# Mutating an antibody Fv against a cupin barrel protein

The target is a Cupin 2 conserved barrel domain-containing protein from Alphaproteobacteria.

Target sequence: MDRQTFEAELKRDGYEVATNTTPGVKVNPEHSHPFDVRAMVVQGAITITSGSETVTYKQGDTWDLARGCLHSESYGPEGAVVLFGRKM

Starting Fv, numbered sequentially along each chain: VH: QVQLVQSGAEVKKPGASVKVSCKASGFTSTSRFMHWVRQAPGQRLEWMGWIDTGIGLPIYDAKFQGRVTITRDTSASTAYMELSSLRSEDTAVYYCARTSNKDPESMVWGQGTLVTVSS VL: DIVMTQSPDSLAVSLGERATINCKSSQSLLDEMEGRNELAWYQQKPGQPPKLLIYWASTRASGVPDRFSGSGSGTDFTLTISSLQAEDVAVYYCKQSYNQWTFGGGTKVEIK

Modelled complex:
Amino acid sequence: MDRQTFEAELKRDGYEVATNTTPGVKVNPEHSHPFDVRAMVVQGAITITSGSETVTYKQGDTWDLARGCLHSESYGPEGAVVLFGRKM
Amino acid sequence: QVQLVQSGAEVKKPGASVKVSCKASGFTSTSRFMHWVRQAPGQRLEWMGWIDTGIGLPIYDAKFQGRVTITRDTSASTAYMELSSLRSEDTAVYYCARTSNKDPESMVWGQGTLVTVSS
Amino acid sequence: DIVMTQSPDSLAVSLGERATINCKSSQSLLDEMEGRNELAWYQQKPGQPPKLLIYWASTRASGVPDRFSGSGSGTDFTLTISSLQAEDVAVYYCKQSYNQWTFGGGTKVEIK
């Protein structure tokens, strides 16, 4: 899915839209959010672990995380630019 | 109870290598990253790198790239840090550290391994 | 690389008085997607590994006394010990985890 279409869908569906740049190696330990998230990788890659499932998302890939969903994330040396929406 | 136990103190000559072991017990699979950090006498803590113990992929700080090798042996629940081409400024206490299951950013630390590099 | 600068290098404070330690990063530590700052404070006593006090700039770790608090966002952060106790004599470090780990230079806290 292209960035412009994804961003338009986020705004249509009432998400607060932003971008996040992680420049390199980072680990976010297991946590959850009190809000729903929809996200797309614009550049680089992010690896997300939830339960026993681990998935690496690359440019153009999207994912959703419902509020209260426990997960962790990691980034390699290339980091990532992520377009995301949060919905309270 | 989670615990990290490191190998004992080492004395090395310049140009040698040292390999420090760090044995883990009591950790869950979600706590899979092992960090290596050193501290020279009277100086700040210095991150050297980490390994994803699940897949065996290490990442190194640029300062140590080319001299450090971080590995693991999953059957022994042990991570290793090897530093080559030792210099006197590599004299430090070397720690392994891994996330605990208590708080985000909460770490279990090994007891530290003193490596002394002297002529 | 992210540079972490602590001030002061050392601090002498009377028992029961407030100690304030500052930490500045060369770039923002705010993870906008997660909604938090990737900044932690550690206490280290001689011959011991560091002990976590504060994570995400302002969240107190389990078992850490109420007199320890953290504040700040982006590039400027503060650790406050509201009423210094004898057991608080230590070196304090900030650490960023936004890109790898970088520790500050440390602040030695002593009884005046």

Every structure and binding outcome here comes from computation, not from experiment.

## Trial 1: light-chain arginine in place of Glu34 and aspartate in place of Asn99

Problem: How do these charge changes in CDR-L1 and CDR-L3 affect the starting design?

Solution: They bring a large predicted loss and are discarded. Glu34 hydrogen-bonds to target His31 and His33, while Asn99 lies against target Pro23 and Gly24 and bonds to the Val25 backbone. The variant cannot be placed reliably, and neither mutation can be blamed alone.

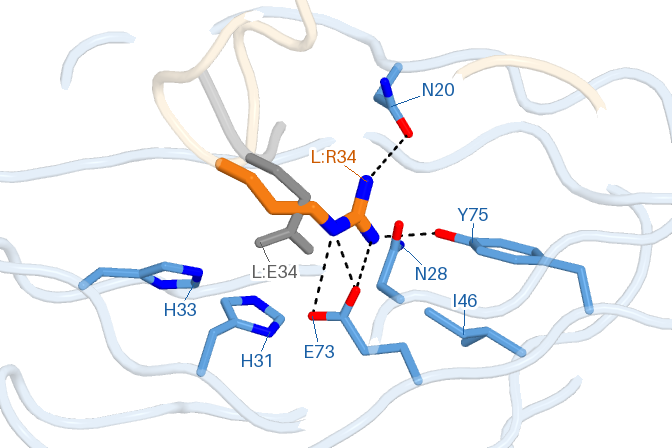
Light-chain arginine (orange) in place of Glu34 (gray), with target His31, His33 and Glu73 (blue). Dashes in these pictures mark polar contacts in a single prediction; the description keeps to bonds found in a majority of the models.

## Trial 2: leucine in place of heavy-chain Phe33, tyrosine in place of light-chain Glu34

Problem: What if CDR-H1 loses a ring and CDR-L1 gains one?

Solution: The pair is expected to hurt greatly. It alters both the hydrophobic contact with target Val27 and the partner of the target histidines, leaving no dependable model of the complex.

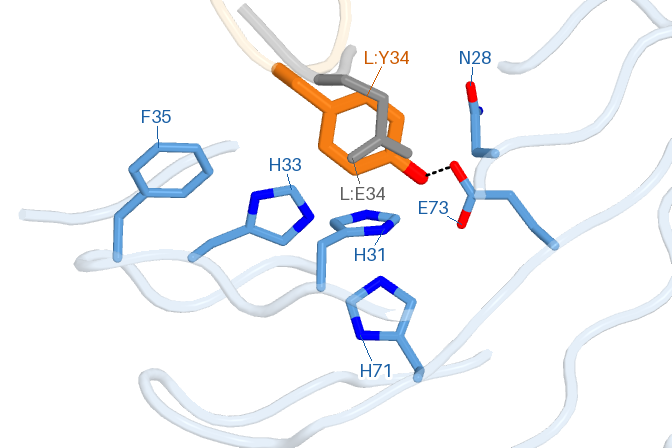
Light-chain tyrosine in place of Glu34, with target His31, His33 and Phe35.

## Trial 3: proline in place of heavy-chain Arg32, arginine in place of light-chain Asp31

Problem: What follows from removing an arginine in CDR-H1 and adding one in CDR-L1?

Solution: This is predicted to impair binding. Heavy-chain Arg32 only grazes target Thr54, and proline makes no lasting contact. Light-chain Arg31 trades aspartate's salt bridge with target Lys26 for packing against it and hydrogen bonds to target Thr22 and Tyr75. CDR-H3 gains bonds to target Glu30, but light-chain Glu34 leaves the histidines for target Asn20. The new bonds apparently do not repay the old.

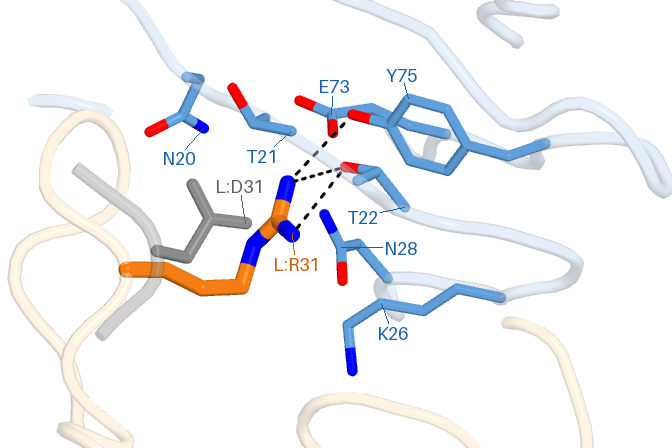
Light-chain arginine in place of Asp31, with target Thr22, Lys26 and Tyr75.

## Trial 4: leucine in place of light-chain Glu34

Problem: Does a nonpolar side chain suit this CDR-L1 position?

Solution: The predicted loss is large. Leucine removes a negative charge near target Glu73, but its side chain cannot hydrogen-bond to the histidines. No convincing pose emerges, suggesting that those bonds outweigh the repulsion.

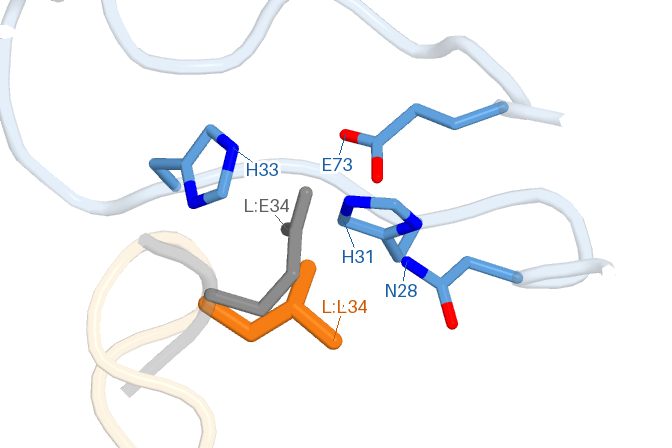
Light-chain leucine in place of Glu34, with target His31, His33 and Glu73.

## Trial 5: light-chain serine in place of Asp31 and leucine in place of Glu34

Problem: What happens when CDR-L1 sheds two negative charges?

Solution: It is expected to hurt badly. Serine cannot keep the salt bridge to target Lys26, and, as with leucine alone, the binder's placement is uncertain.

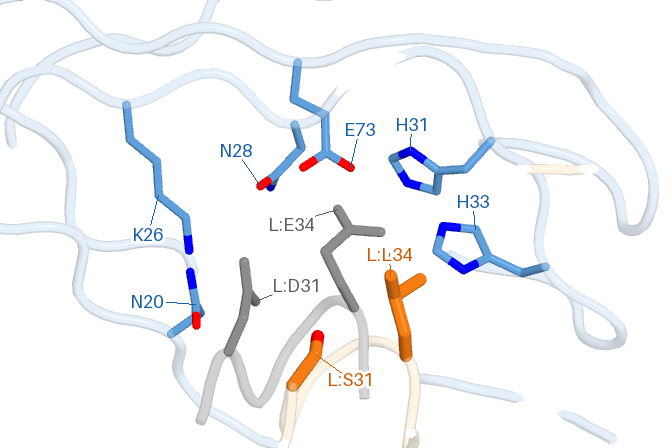
Light-chain serine and leucine in place of Asp31 and Glu34, with target Lys26, His31 and His33.

## Trial 6: tryptophan in place of light-chain Glu34

Problem: How does a large aromatic fare at this CDR-L1 site?

Solution: It is predicted to impair binding severely. Tryptophan can stack with histidines, but no trustworthy pose supports that here. Like leucine, it lacks the hydrogen-bond-accepting carboxylate this site seems to prefer.

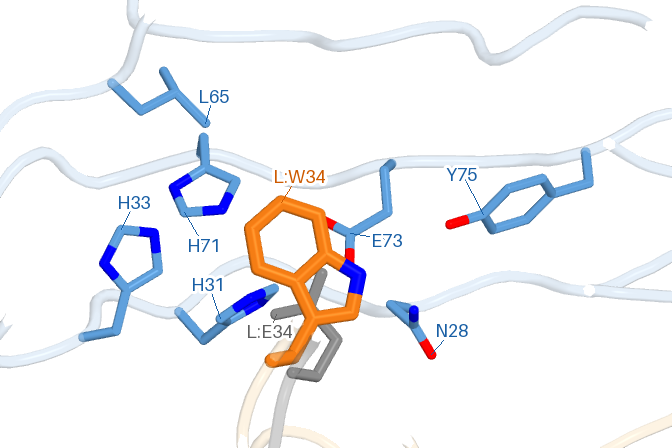
Light-chain tryptophan in place of Glu34, with target His31, His33 and His71.

## Trial 7: tyrosine in place of light-chain Gly35

Problem: What does a ring do one position further along CDR-L1?

Solution: It causes a large predicted loss. Glycine just brushes target Arg86. Tyrosine may crowd that spot or strain the loop, though the model is too uncertain to say.

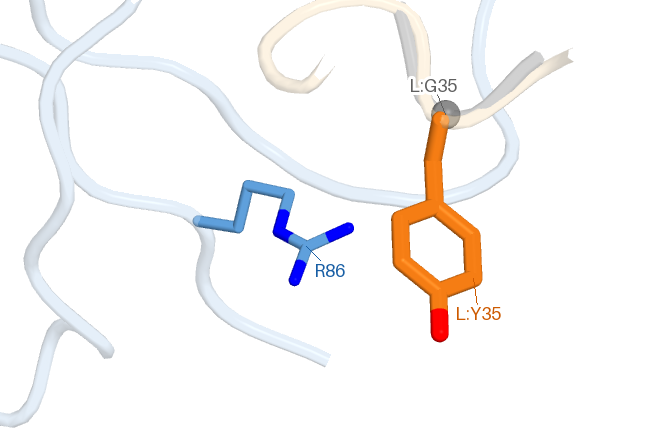
Light-chain tyrosine in place of Gly35, with target Arg86.

## Trial 8: arginine in place of heavy-chain Pro104

Problem: How does CDR-H3 respond to a flexible, charged residue?

Solution: The mutation is expected to hurt. Proline scarcely reaches target Pro29 and the variant's pose is unresolved, so contacts explain little. Proline may help shape the loop.

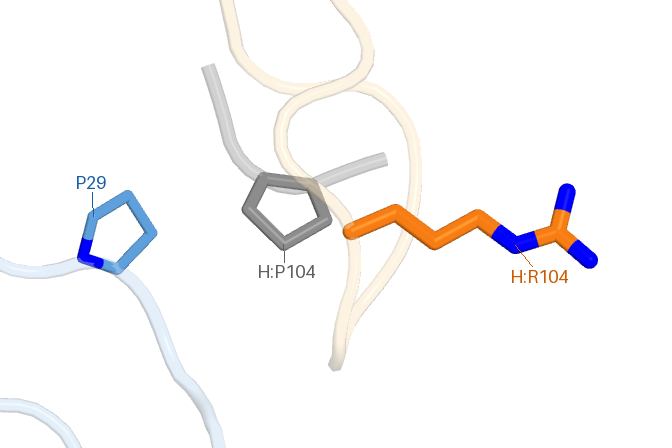
Heavy-chain arginine in place of Pro104, with target Pro29.

## Trial 9: arginine in place of heavy-chain Gly54

Problem: What does arginine do in CDR-H2?

Solution: A large predicted loss follows, with no reliable pose. Glycine has no persistent target contact, so the cause may lie in backbone geometry that glycine adopts more easily.

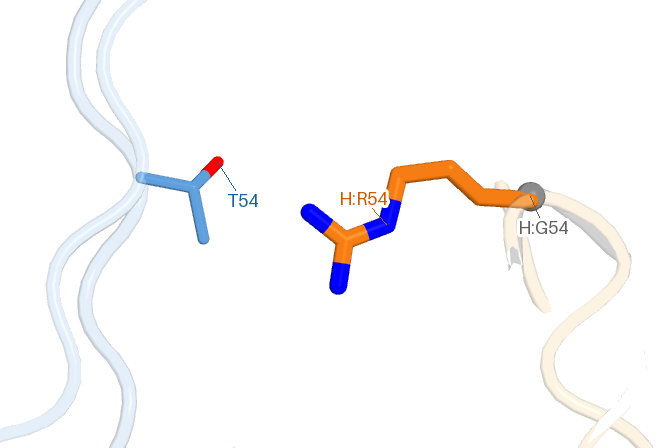
Heavy-chain arginine in place of Gly54, overlaid on the earlier pose, with target Thr54.

## Trial 10: light-chain serine in place of Asp31 and histidine in place of Met33

Problem: Do these polar residues suit CDR-L1?

Solution: Together they are predicted to impair binding sharply. Met33 rests against target Asn20, Val82 and Phe84, a largely hydrophobic patch that histidine may suit poorly, and serine forfeits the salt bridge to target Lys26. Without a credible pose, either could be responsible.

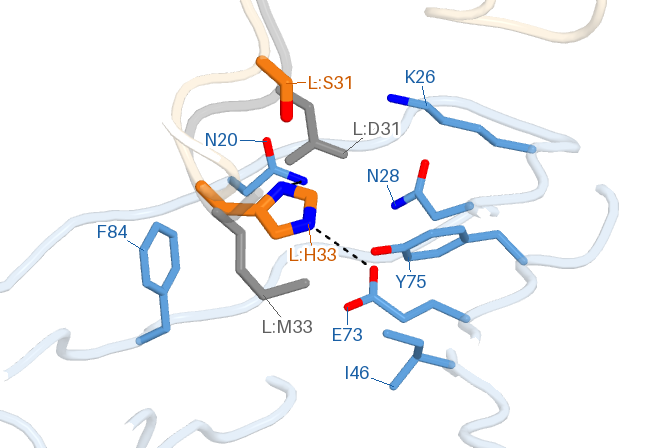
Light-chain serine and histidine in place of Asp31 and Met33, with target Asn20, Lys26 and Phe84.

## Trial 11: heavy-chain glutamine in place of Arg32 and asparagine in place of Phe33

Problem: What do neighboring amides do in CDR-H1?

Solution: They are expected to hurt greatly, so the starting design remains the best so far. Arg32 hardly meets target Thr54, whereas Phe33 covers target Val27. Losing that cover may matter, but the new contacts cannot be determined.

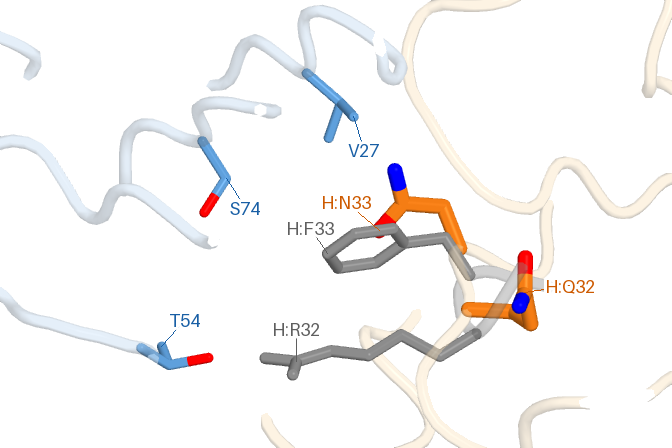
Heavy-chain glutamine and asparagine in place of Arg32 and Phe33, overlaid on the earlier pose, with target Val27 and Thr54.

## Trial 12: glutamate in place of heavy-chain Phe33, glutamine in place of light-chain Glu32

Problem: What if CDR-H1 gains a negative charge and CDR-L1 loses one?

Solution: The predicted gain is large, and both mutations are carried forward. Light-chain Gln32 keeps its backbone hydrogen bond to target Asn20, adds packing against Ala18 and bonds to the Thr19 backbone. An amide, unlike a carboxylate, can donate hydrogen bonds, which may suit this strand. Heavy-chain Glu33 has no stable contact.

The binder shifts: heavy-chain Ile59 leaves target Pro77 and meets Val27, phenylalanine's former partner. Heavy-chain Lys102 reaches target His31, and light-chain Asp31 loses its salt bridge. Neither mutation can be credited alone.

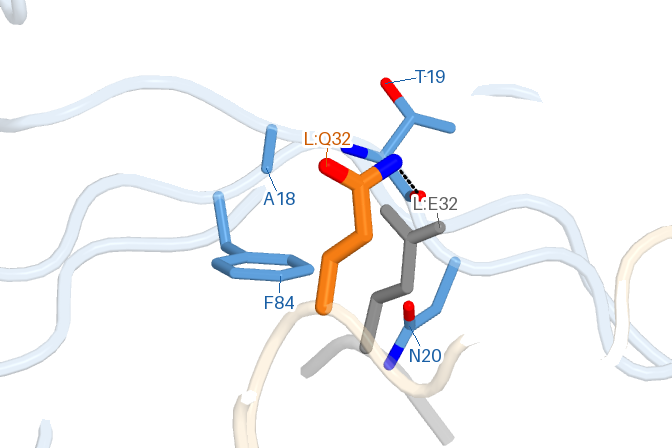
Light-chain glutamine in place of Glu32, with target Ala18, Thr19 and Asn20.

## Trial 13: light-chain glycine in place of Asp31 and arginine in place of Glu34

Problem: How does the best design so far respond to replacing these CDR-L1 acids?

Solution: It suffers a large predicted loss. In the shifted pose, Asp31 hydrogen-bonds to target Asn20, while Glu34 only skims the histidines. The variant has no clear placement; the missing aspartate, added flexibility or reversed charge could each contribute.

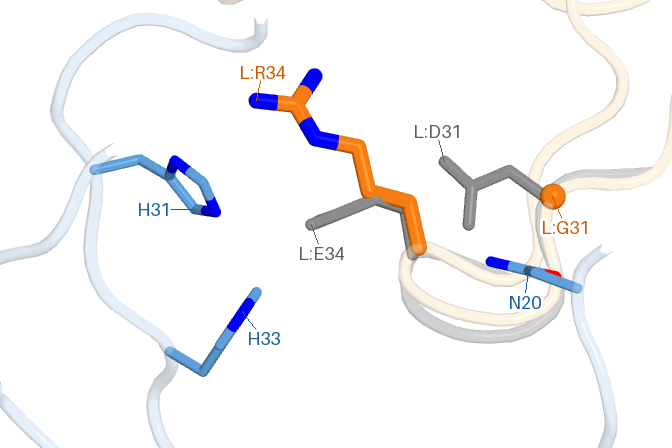
Light-chain glycine and arginine in place of Asp31 and Glu34, overlaid on the earlier pose, with target Asn20, His31 and His33.

## Trial 14: light-chain tyrosine in place of Gln27 and arginine in place of Tyr98

Problem: What comes of adding a tyrosine to CDR-L1 and removing one from CDR-L3?

Solution: The pair is predicted to impair binding greatly. Tyr27 lies against target Thr21 and Pro23 but lacks glutamine's bond to the Thr21 backbone. Arg98 still bonds to that backbone and reaches target Asn20, but loses tyrosine's packing against Thr21 and backbone bond to Lys26. Light-chain Gln32 and Asn99 also lose bonds to the target backbone, suggesting a disturbed network.

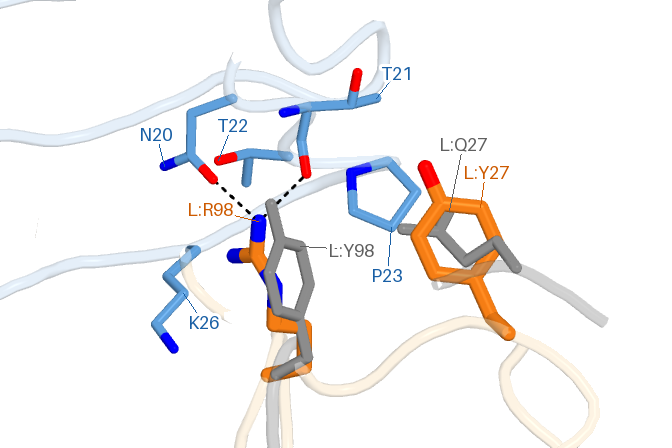
Light-chain tyrosine and arginine in place of Gln27 and Tyr98, with target Asn20, Thr21 and Pro23.

## Trial 15: light-chain threonine in place of Asp31 and valine in place of Tyr98

Problem: Do branched side chains suit these CDR-L1 and CDR-L3 sites?

Solution: They are expected to hurt severely. The original residues engage target Asn20, Thr21 and Lys26, and valine lacks tyrosine's reach and hydroxyl. The pose is too doubtful to separate the two effects.

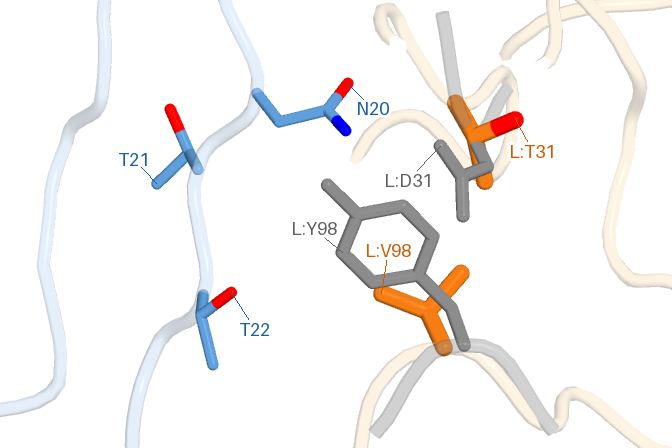
Light-chain threonine and valine in place of Asp31 and Tyr98, overlaid on the earlier pose, with target Asn20 and Thr21.

## Trial 16: tyrosine in place of heavy-chain Lys102, serine in place of light-chain Gly35

Problem: What do hydroxyl groups do in CDR-H3 and CDR-L1?

Solution: The pair is predicted to improve binding, and both are kept. Tyr102 preserves lysine's packing against target His31 and adds a hydrogen bond to it. Ser35 turns a glancing contact with target Arg86 into a hydrogen bond, perhaps fitting where tyrosine is too bulky. Either bond may account for the gain, which comes despite light-chain Gln27 losing its packing against target Pro23.

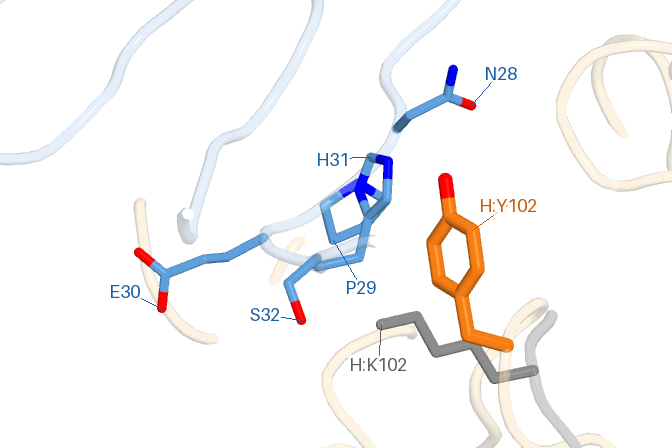
Heavy-chain tyrosine in place of Lys102, with target Pro29, Glu30 and His31.

## Trial 17: phenylalanine in place of heavy-chain Glu33, methionine in place of light-chain Gln100

Problem: What if the original CDR-H1 ring returns alongside a nonpolar CDR-L3 residue?

Solution: The result is a large predicted loss, and neither is kept. Glu33 merely grazes target Pro29, whereas phenylalanine contacts Val27 and Ser74. Like glutamine, Met100 bonds to the target Val25 backbone, and it also packs there. The binder shifts, regaining several starting contacts but pulling heavy-chain Tyr102 off target His31. Phenylalanine may favor the earlier pose, though it is not tested alone.

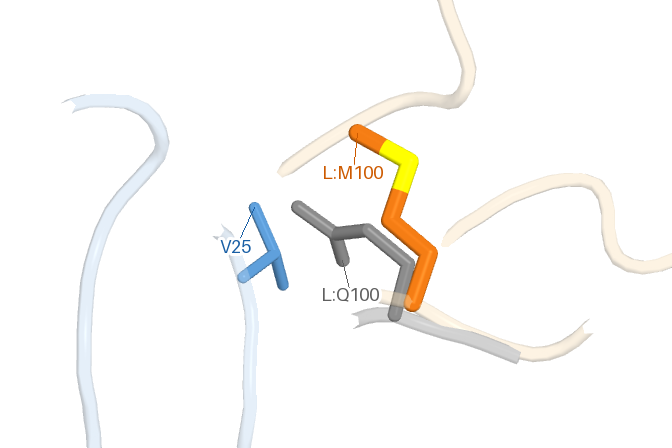
Light-chain methionine in place of Gln100, with the old binder overlaid on the new pose beside target Val25.

## Trial 18: isoleucine in place of light-chain Asn99

Problem: Does a hydrophobic side chain suit this CDR-L3 position?

Solution: It is expected to help and is kept. Asparagine touches target Pro23 and hydrogen-bonds to the Val25 backbone. Isoleucine gives up that bond but nestles against target Pro23, Gly24 and Lys26, so broader packing seems to be worth more here.

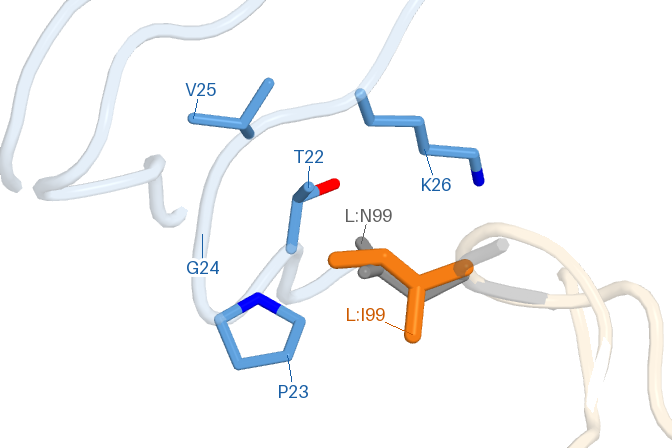
Light-chain isoleucine in place of Asn99, with target Pro23, Gly24 and Lys26.

## The resulting design

The best design overall carries heavy-chain Glu33 and Tyr102 with light-chain Gln32, Ser35 and Ile99. Its interface is confidently modelled, with a large predicted gain over the start.

Final sequence: VH: QVQLVQSGAEVKKPGASVKVSCKASGFTSTSREMHWVRQAPGQRLEWMGWIDTGIGLPIYDAKFQGRVTITRDTSASTAYMELSSLRSEDTAVYYCARTSNYDPESMVWGQGTLVTVSS VL: DIVMTQSPDSLAVSLGERATINCKSSQSLLDQMESRNELAWYQQKPGQPPKLLIYWASTRASGVPDRFSGSGSGTDFTLTISSLQAEDVAVYYCKQSYIQWTFGGGTKVEIK

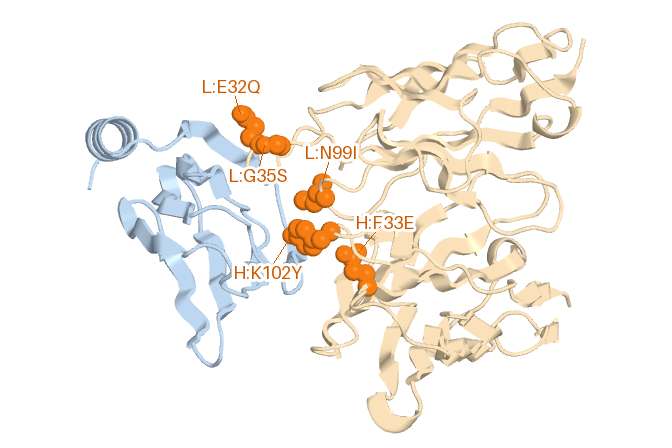
The final complex, with the target pale blue, the binder pale orange and the mutated side chains as orange spheres.

## What this target wants

The predictions favor an interface led by the light chain. Its Asp31, Gln32 and Tyr98 supply hydrogen bonds along target Thr19 to Thr21, and its Gln100 bonds to the target Val25 backbone. Hydrophobic light-chain residues cover two patches: Ile99 at the target Pro23 loop, and Met33 against target His33, Phe35, Val37, Phe84 and Arg86. Small, polar Ser35 on the same chain bonds to that arginine.

From the heavy chain, they favor nonpolar Trp50 and Ile59 over target Val27, and Tyr102, which can both pack and hydrogen-bond, beside target His31.

They disfavor replacing light-chain Glu34, even though its contacts fade after the shift, and putting a bulky ring at light-chain Gly35 or arginine at heavy-chain Gly54 or Pro104. Replacing light-chain Asp31, Met33, Tyr98 or Gln100, or restoring heavy-chain Phe33, also looks risky, although that evidence comes only from paired mutations.